# Reading the interface of a nanobody against an L7Ae-family protein

The target is a ribosomal protein L7Ae/L30e/S12e/Gadd45 domain-containing protein from Eubacteriales, and the sequence used may be one domain of it.

Target sequence: MNDKLLGLLGLALRGSNLAIGEAPVEEACNTRCARLVLYAQDAAENSVSRAGRMAQWGGVEMVGLPCTKQELGYALGRNSCAVLALTDGGLAAAVASRLAQTQPELEPLAQRLAQGASKGGKATKTVGRRRTPRNV

Starting nanobody (VHH) sequence: EVQLVESGGGLVQPGGSLRLSCAASGFELQFFHMHWVRQAPGKGLEWIGRISQFFGTYYAPSLKSLVTISRDNSKNTLYLQMNSLRAEDTATYYCVRTVGPLVDSPNPHWGQGTTVTVSS

Co-folded model of the target and the binder:
Amino acid sequence: MNDKLLGLLGLALRGSNLAIGEAPVEEACNTRCARLVLYAQDAAENSVSRAGRMAQWGGVEMVGLPCTKQELGYALGRNSCAVLALTDGGLAAAVASRLAQTQPELEPLAQRLAQGASKGGKATKTVGRRRTPRNV
Amino acid sequence: EVQLVESGGGLVQPGGSLRLSCAASGFELQFFHMHWVRQAPGKGLEWIGRISQFFGTYYAPSLKSLVTISRDNSKNTLYLQMNSLRAEDTATYYCVRTVGPLVDSPNPHWGQGTTVTVSS
Repeated sequence: MNDKLLGLLGLALRGSNLAIGEAPVEEACNTRCARLVLYAQDAAENSVSRAGRMAQWGGVEMVGLPCTKQELGYALGRNSCAVLALTDGGLAAAVASRLAQTQPELEPLAQRLAQGASKGGKATKTVGRRRTPRNV
Repeated sequence: EVQLVESGGGLVQPGGSLRLSCAASGFELQFFHMHWVRQAPGKGLEWIGRISQFFGTYYAPSLKSLVTISRDNSKNTLYLQMNSLRAEDTATYYCVRTVGPLVDSPNPHWGQGTTVTVSS
């Protein structure tokens, strides 16, 4: 589980599709570049709350990862990483799809991200298909 | 100081219904997976279900038609509605916070529990 997930994050990093840390995540959300916000399983509660509000502002979802700050940091060439954002729709869909394998309630999110990636756009806002989130 | 405080337990007649509450403090429950788990006297833990940060729910198959999990983000409170209660539903009920699946979560947070007794 974690190895494949971390591999996708490494791919995102090499492609410059990853915002790492609270300030870059906030910027990605404010500029509507973020497609999925992620947090480490041991991220501080205040960090999770701030990132969650950033994601809501940016119209994107936030999902917890089954990885520690240290595991994420190591995979990304850093000491630790509590919060990050994917800025590529295809990679966001792949990460969400991977998580959905053990958390089936994430499948609608994975499908929305995949549909948005084929359009080359940001995470979709729900219109008519469900009240989604609020879709979202 | 993450805290989870369950309430709403007590004595209920067979066939009745009951709604349990779990008040969360020290974190915003909307950003985590929240579970209900119960333990009957002298038995092991039984997972009831969870609600995700996206309001998606997943239940143990044997309980799916009898329980509903919901939450109110403005009150930071999780709920468990139980219907058609029977003696075997007598247990201590816990709410649990995780990031991922309960079984593999390295740092779950548990409430203190609230006891439900189903008896005539």

The site on the target includes strand residues Tyr39 and Met62 to Gly64, their adjoining loops, a helix face from Glu45 to Gln56, and a largely helical stretch beginning at Thr102. Numbering is sequential along each chain and follows no antibody scheme.

All structures and binding changes here are computed by a model that assesses predicted interfaces; none is measured. Each candidate mutates the best binder so far, called the incumbent, and is ranked against it.

## 1. His33Phe

Compared with the starting design, does His33Phe improve predicted binding?

Result: Yes, greatly, and this candidate becomes the incumbent. In the binder's CDR1, His33 hydrogen-bonds to target Gln103 and rests against it. Phe33 instead lies against target Gly64, while binder Phe31 gains contact with target Gln56. Glycine leaves the strand's backbone exposed, which may suit a flat, nonpolar ring.

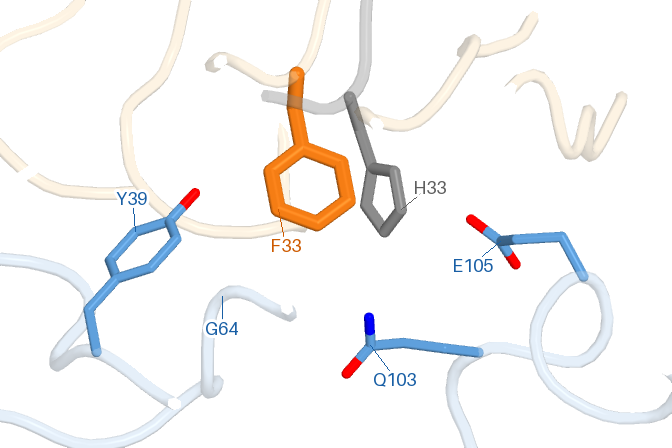
His33Phe near target Gly64 and Gln103, with the old side chain gray, the new one orange and target residues blue. These views use one predicted model apiece and draw its polar contacts as dashes; the description keeps to bonds found in a majority of the models.

## 2. Phe32Trp+Arg97Trp

Would Phe32Trp+Arg97Trp bind any differently from the incumbent?

Result: Yes, far more weakly by prediction. Binder Phe32 touches target Glu45 and Val48, and Arg97 in CDR3 forms a salt bridge with that same glutamate. The candidate cannot be placed reliably on the target. Lost charge pairing or crowding by the tryptophans could be responsible.

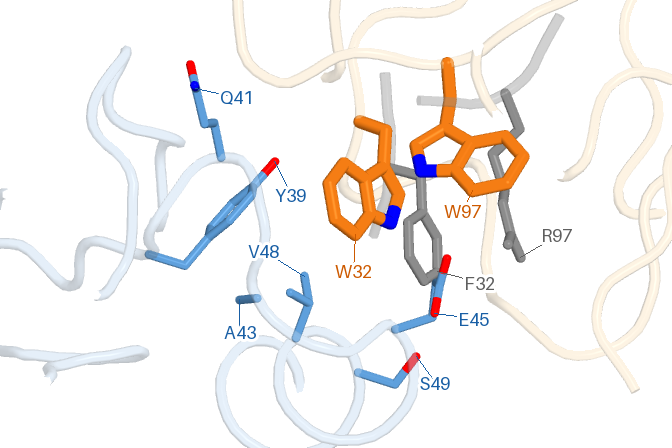
Phe32Trp+Arg97Trp near target Tyr39, Glu45 and Val48.

## 3. Phe31Gln

Is Phe31Gln deleterious, neutral or advantageous to binding?

Result: It is predicted to be severely deleterious. Binder Phe31 lies across target Ser49, Gly52, Arg53 and Gln56 on the helix and reaches Met62 on the strand. With glutamine, no trustworthy bound arrangement emerges. The ring probably fills the hollow left by the glycine in a way a flexible, polar chain cannot.

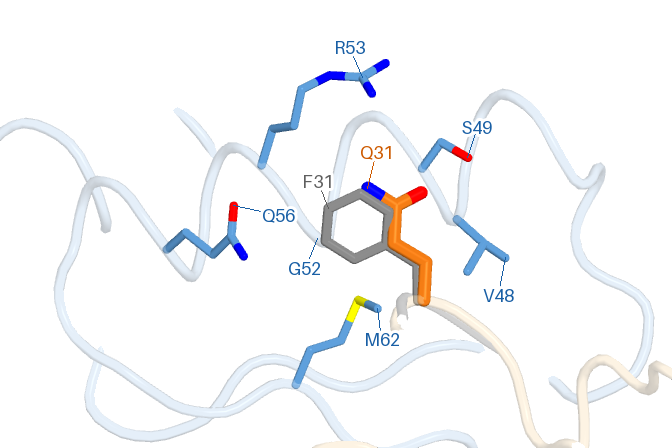
Phe31Gln laid onto the incumbent's pose, beside target Ser49, Gly52 and Met62.

## 4. Phe31Tyr+Pro101Ala

Would you expect Phe31Tyr+Pro101Ala to help the binder engage the target?

Result: No, it is expected to hinder engagement greatly. Binder Tyr31 stays against the helix and hydrogen-bonds to target Gln56 and the Gly52 backbone, but binder Gln30 loses its own bond to that glutamine. In CDR3, Pro101 touches target Leu65, Pro66 and Gln103, whereas Ala101 keeps only Gln103, adding a backbone hydrogen bond. Either mutation could account for the decline, which comes despite the new bonds.

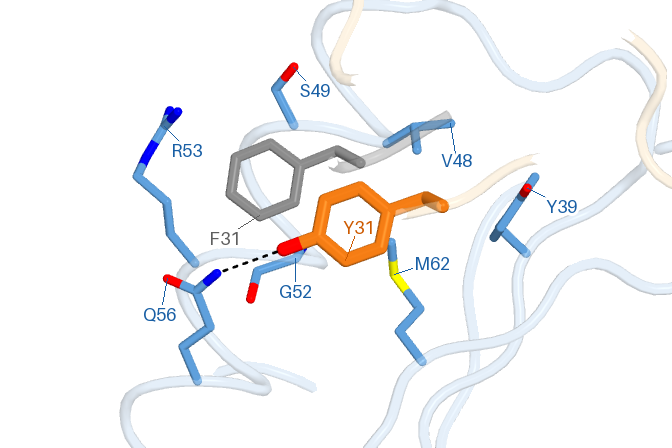
Phe31Tyr near target Tyr39, Gly52 and Gln56.

## 5. Phe32Arg+Gln53Ile

Does Phe32Arg+Gln53Ile improve on the incumbent's binding?

Result: No, predicted binding declines sharply. The mutations remove the binder ring that meets target Glu45 and Val48, along with the CDR2 amide that hydrogen-bonds to target Tyr39. The model finds no dependable placement, and the two effects cannot be separated.

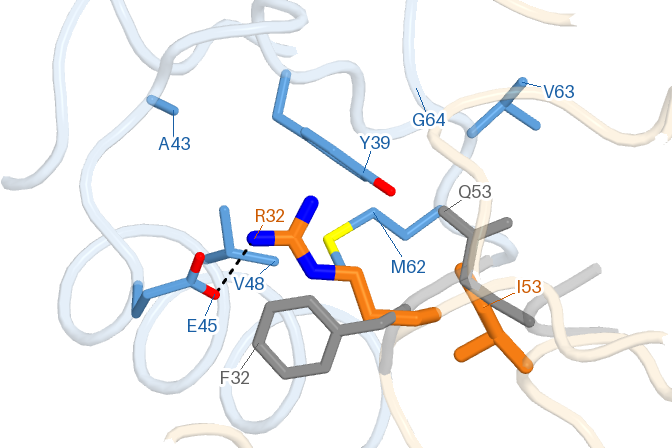
Phe32Arg+Gln53Ile near target Tyr39, Glu45, Val48 and Val63.

## 6. Ser52Asn+Leu102Tyr

Would Ser52Asn+Leu102Tyr change how strongly the binder holds the target?

Result: Yes, it is predicted to bind more strongly, and both mutations carry forward. Binder Leu102 has no consistent partner, whereas Tyr102 leans on target Pro66 and hydrogen-bonds with target Thr102, including its backbone. Binder position 52 only grazes the target, at Glu105 before and at Glu105 and Leu106 after. Binder Phe54 also gains target Leu109, while binder Phe31 loses target Met62. The tyrosine's contacts are more conspicuous, but this pair cannot show which mutation helps.

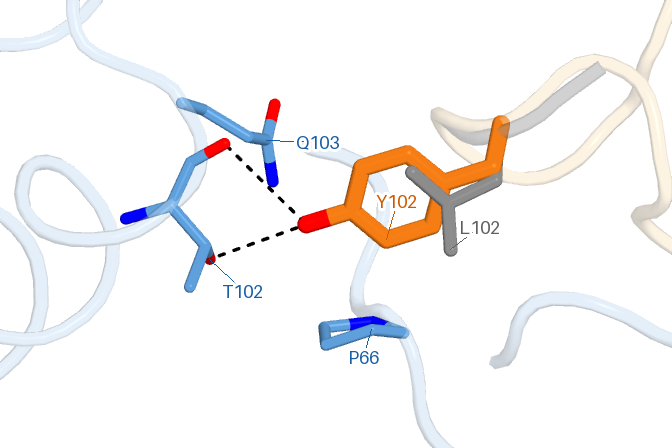
Leu102Tyr near target Pro66, Thr102 and Gln103.

## 7. Ser105Pro

Is Ser105Pro advantageous to binding, deleterious or neither?

Result: It is deleterious in the model. Ser105 in the binder's CDR3 merely brushes target Gln41. Proline makes no lasting contact, and neighbouring binder Pro106 loses its hold on that glutamine. Proline restricts the backbone, so it may reshape the loop unfavorably.

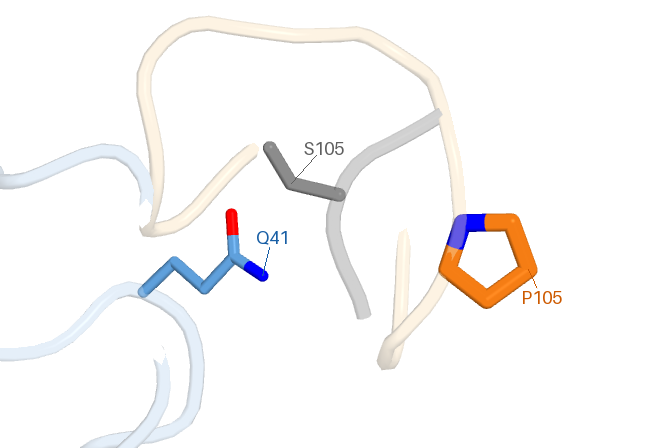
Ser105Pro beside target Gln41.

## 8. Val99Tyr

Should Val99Tyr help the binder engage the target?

Result: No, it is predicted to hinder engagement. Val99 in CDR3 nestles against target Tyr39, Gln41 and Ala43, with a backbone hydrogen bond to Tyr39. Tyrosine keeps these and reaches target Glu45 and Val48. Although binder Phe31 gains contacts, binder Arg97 and Pro101 lose packing against target Glu45 and Leu65 respectively, and binder Tyr102 loses its bond to the target Thr102 backbone. The large ring seems to displace its CDR3 neighbours.

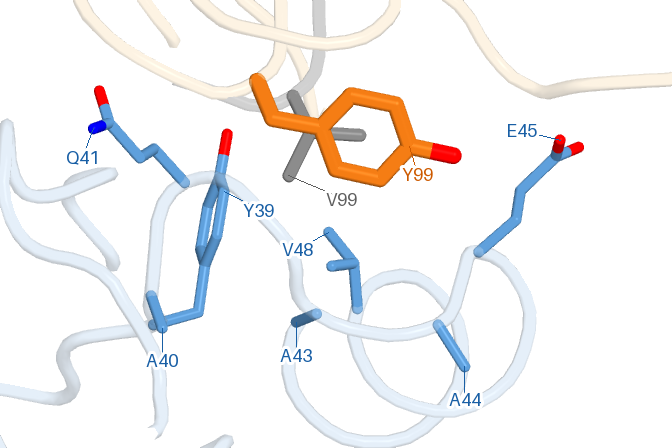
Val99Tyr near target Tyr39, Gln41, Glu45 and Val48.

## 9. Pro101Arg

Set against the incumbent, does the Pro101Arg version bind better?

Result: No, computed binding falls steeply. Binder Arg101 retains target Gln103 but gives up the proline's contacts with target Leu65 and Pro66. Despite some gains elsewhere, CDR1 also suffers: its Gln30, Phe31 and Phe33 lose target Gln56, Ser49 and Gly64 respectively. The compact proline may both fit this patch and keep the binder seated.

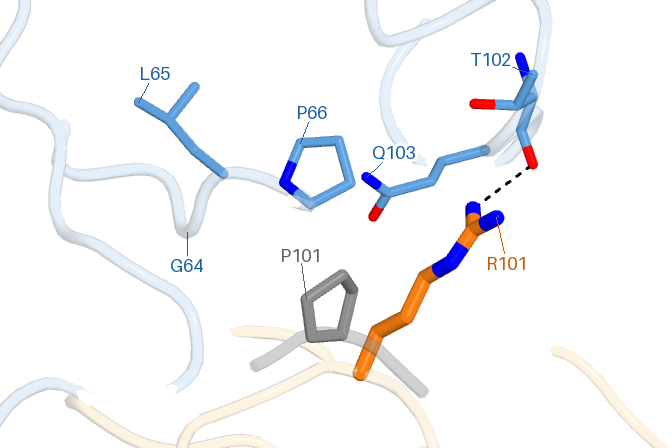
Pro101Arg near target Leu65, Pro66 and Gln103.

## 10. Val99Ile

Would Val99Ile leave binding any different from the incumbent's?

Result: No, predicted binding is essentially unchanged, and valine stays. Binder Ile99 preserves the backbone hydrogen bond to target Tyr39 and the packing against Tyr39 and Gln41, though not Ala43. A slightly larger branched side chain appears to fit without adding anything.

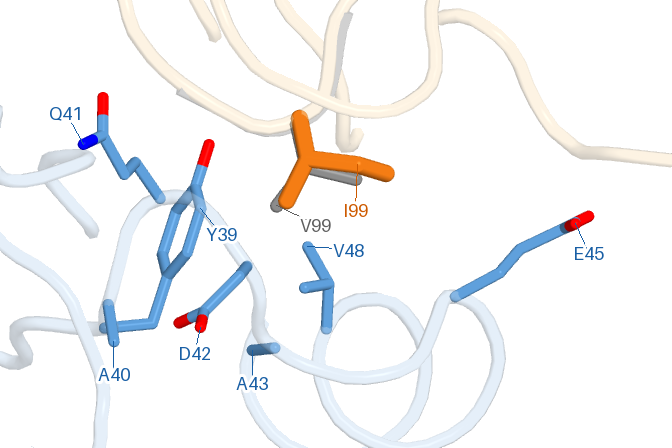
Val99Ile near target Tyr39, Gln41 and Ala43.

## 11. Phe31His

Does Phe31His harm binding, benefit it or leave it alone?

Result: The predicted harm is large. Binder Phe31 covers target Ser49, Gly52, Arg53 and Gln56, and with histidine the model settles on no convincing complex. Aromaticity alone seems insufficient. As with glutamine, a smaller, more polar side chain probably suits this helix face poorly.

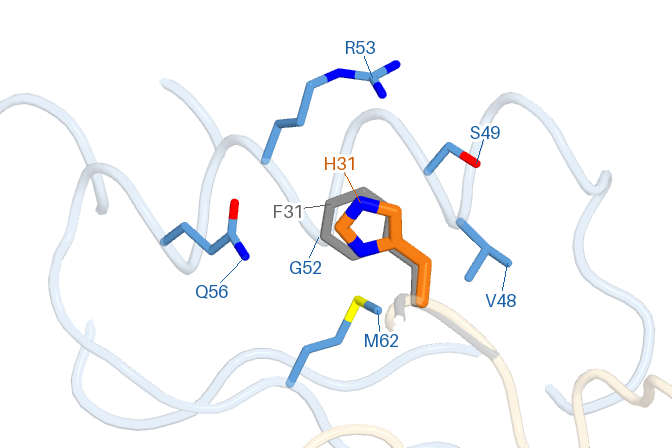
Phe31His laid onto the incumbent's pose, beside target Gly52, Arg53 and Gln56.

## 12. Tyr102Asp

Would you expect Tyr102Asp to aid engagement?

Result: No, modelled engagement seems unaffected, and the incumbent keeps tyrosine. Binder Asp102 loses the contacts with target Pro66 and Thr102 and finds no stable replacement, so those contacts look dispensable. Binder Asn52 may therefore have mattered in candidate 6, although it is never tested alone and its faint contacts offer no explanation.

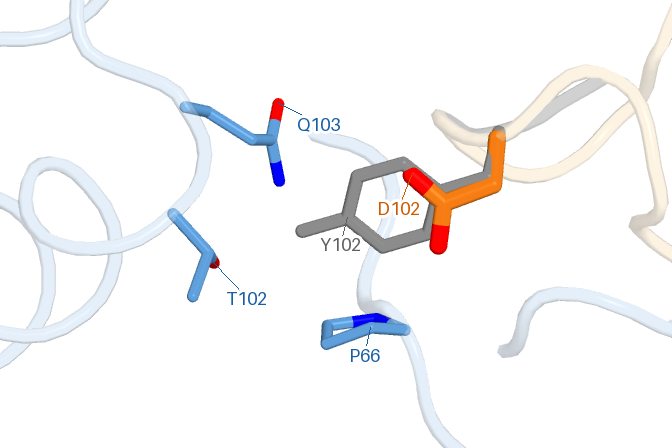
Tyr102Asp near target Pro66, Thr102 and Gln103.

## 13. Phe31Glu+Phe54Tyr

Is binding improved over the incumbent with Phe31Glu+Phe54Tyr?

Result: No, it declines greatly in the prediction. Glutamate puts a charge where binder Phe31 meets the helix, and tyrosine adds a hydroxyl where binder Phe54 meets target Glu61, Val63, Leu106 and Leu109. No reliable complex emerges. The earlier results at binder position 31 make glutamate the likelier cause, but this candidate does not isolate it.

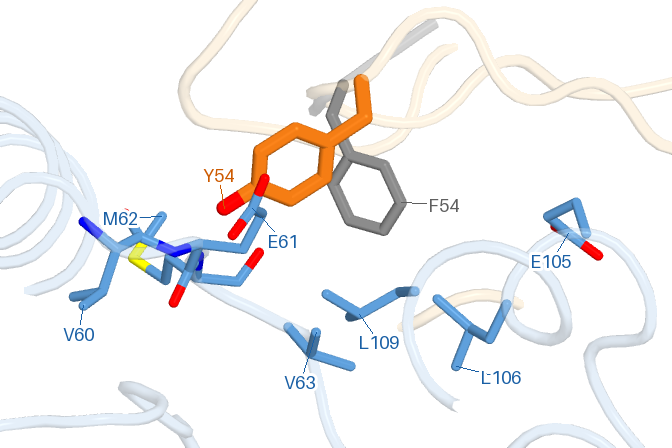
Phe54Tyr laid onto the incumbent's pose, beside target Glu61, Val63, Leu106 and Leu109.

## 14. Phe54Val

Would Phe54Val bind the target any differently from the incumbent?

Result: Yes, more strongly by prediction, and it becomes the incumbent. In CDR2, Val54 keeps target Glu61 but gives up the ring's contacts with target Val63, Leu106 and Leu109. Binder Phe31 gains a backbone hydrogen bond to target Tyr39 and packing against target Met62. Binder Tyr58 gains target Glu105, while binder Tyr102 loses target Pro66. The smaller side chain may let the rest of the interface settle more favorably.

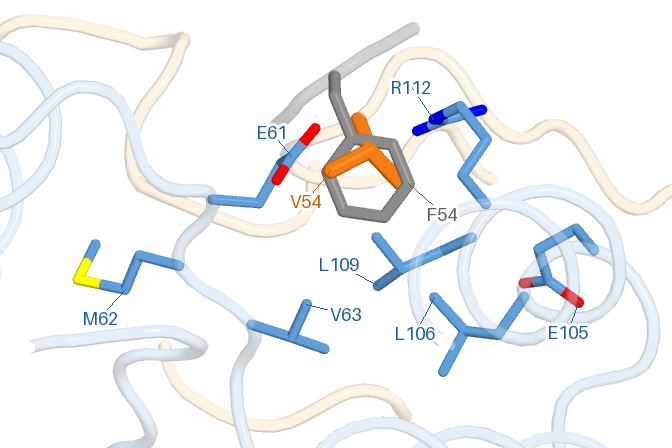
Phe54Val near target Glu61, Val63, Leu106 and Leu109.

## 15. Pro101Tyr+Pro106Thr

Is Pro101Tyr+Pro106Thr deleterious, advantageous or neutral?

Result: It is computed to be deleterious. Binder Tyr101 keeps target Gln103 and hydrogen-bonds to target Glu105, but loses target Leu65 and Pro66. Binder Pro106 rests on target Gln41 and Asp42, whereas threonine finds no regular partner. Binder Phe31 also loses its links to target Tyr39 and Ser49. Removing either proline could contribute.

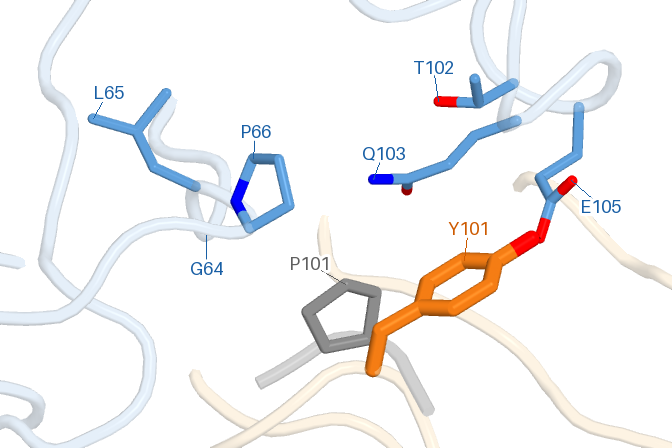
Pro101Tyr near target Leu65, Pro66, Gln103 and Glu105.

## 16. Val99Asn

Is Val99Asn likely to help the binder engage the target?

Result: No, predicted engagement is about the same, so valine remains. Binder Asn99 keeps the backbone hydrogen bond to target Tyr39 and contact with Gln41, trading its other packing for a hydrogen bond to the target Ala43 backbone. Binder Pro101 loses target Leu65 without evident cost. Size seems to matter more than polarity at binder position 99.

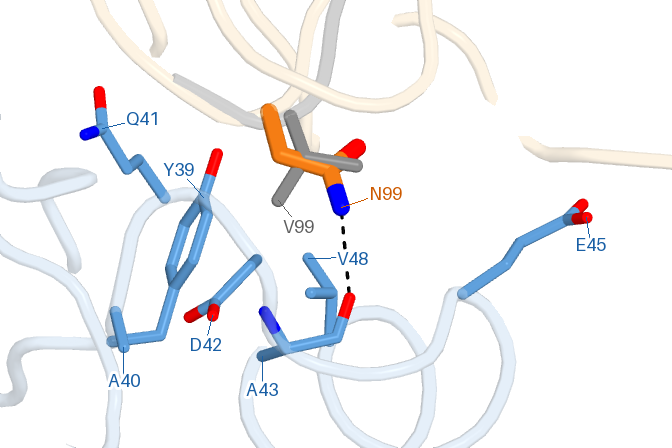
Val99Asn near target Tyr39, Gln41 and Ala43.

## What does this target want from a binder?

The best design is candidate 14, which carries His33Phe+Ser52Asn+Phe54Val+Leu102Tyr. Its predicted binding is far better than the starting design's, and its interface is modelled with confidence.

Final sequence: EVQLVESGGGLVQPGGSLRLSCAASGFELQFFFMHWVRQAPGKGLEWIGRINQVFGTYYAPSLKSLVTISRDNSKNTLYLQMNSLRAEDTATYYCVRTVGPYVDSPNPHWGQGTTVTVSS

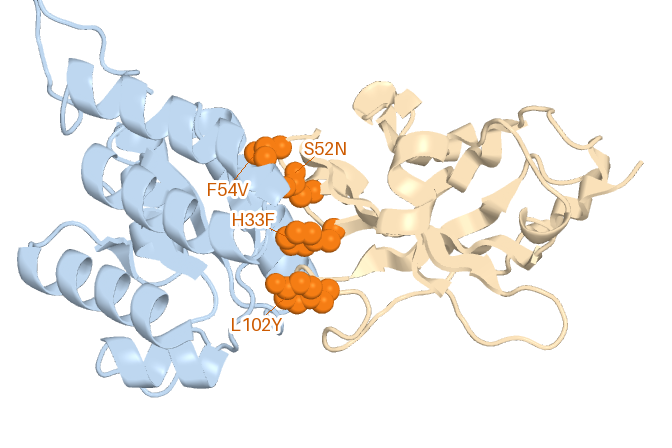
The final complex, with the target pale blue, the binder pale orange and side chains that differ from the start as orange spheres.

The predictions favor nonpolar rings in the binder's CDR1: Phe31 over the target helix at Gly52, and Phe33 against target Gly64. In CDR2, they prefer valine to phenylalanine at 54, although valine touches less. In CDR3, they favor a modest side chain at 99 with its backbone bonded to target Tyr39, and proline at 101 beside target Pro66 and Gln103. Binder position 102 accepts tyrosine or aspartate.

Binder Phe32, Gln53, Arg97 and Pro106 look worth keeping, though the evidence comes only from paired mutations. Binder Glu28, Arg50 and Arg97 supply complementary charges, forming salt bridges with target Arg53, Glu105 and Glu45 respectively; the first two pairings are untested.

In the binder, the predictions disfavor polar replacements at 31, a bulky ring at 99, replacing the proline at 101 and introducing one at 105. Across the series, extra contacts at a mutated residue are a poor guide to predicted binding unless the rest of the interface is considered too.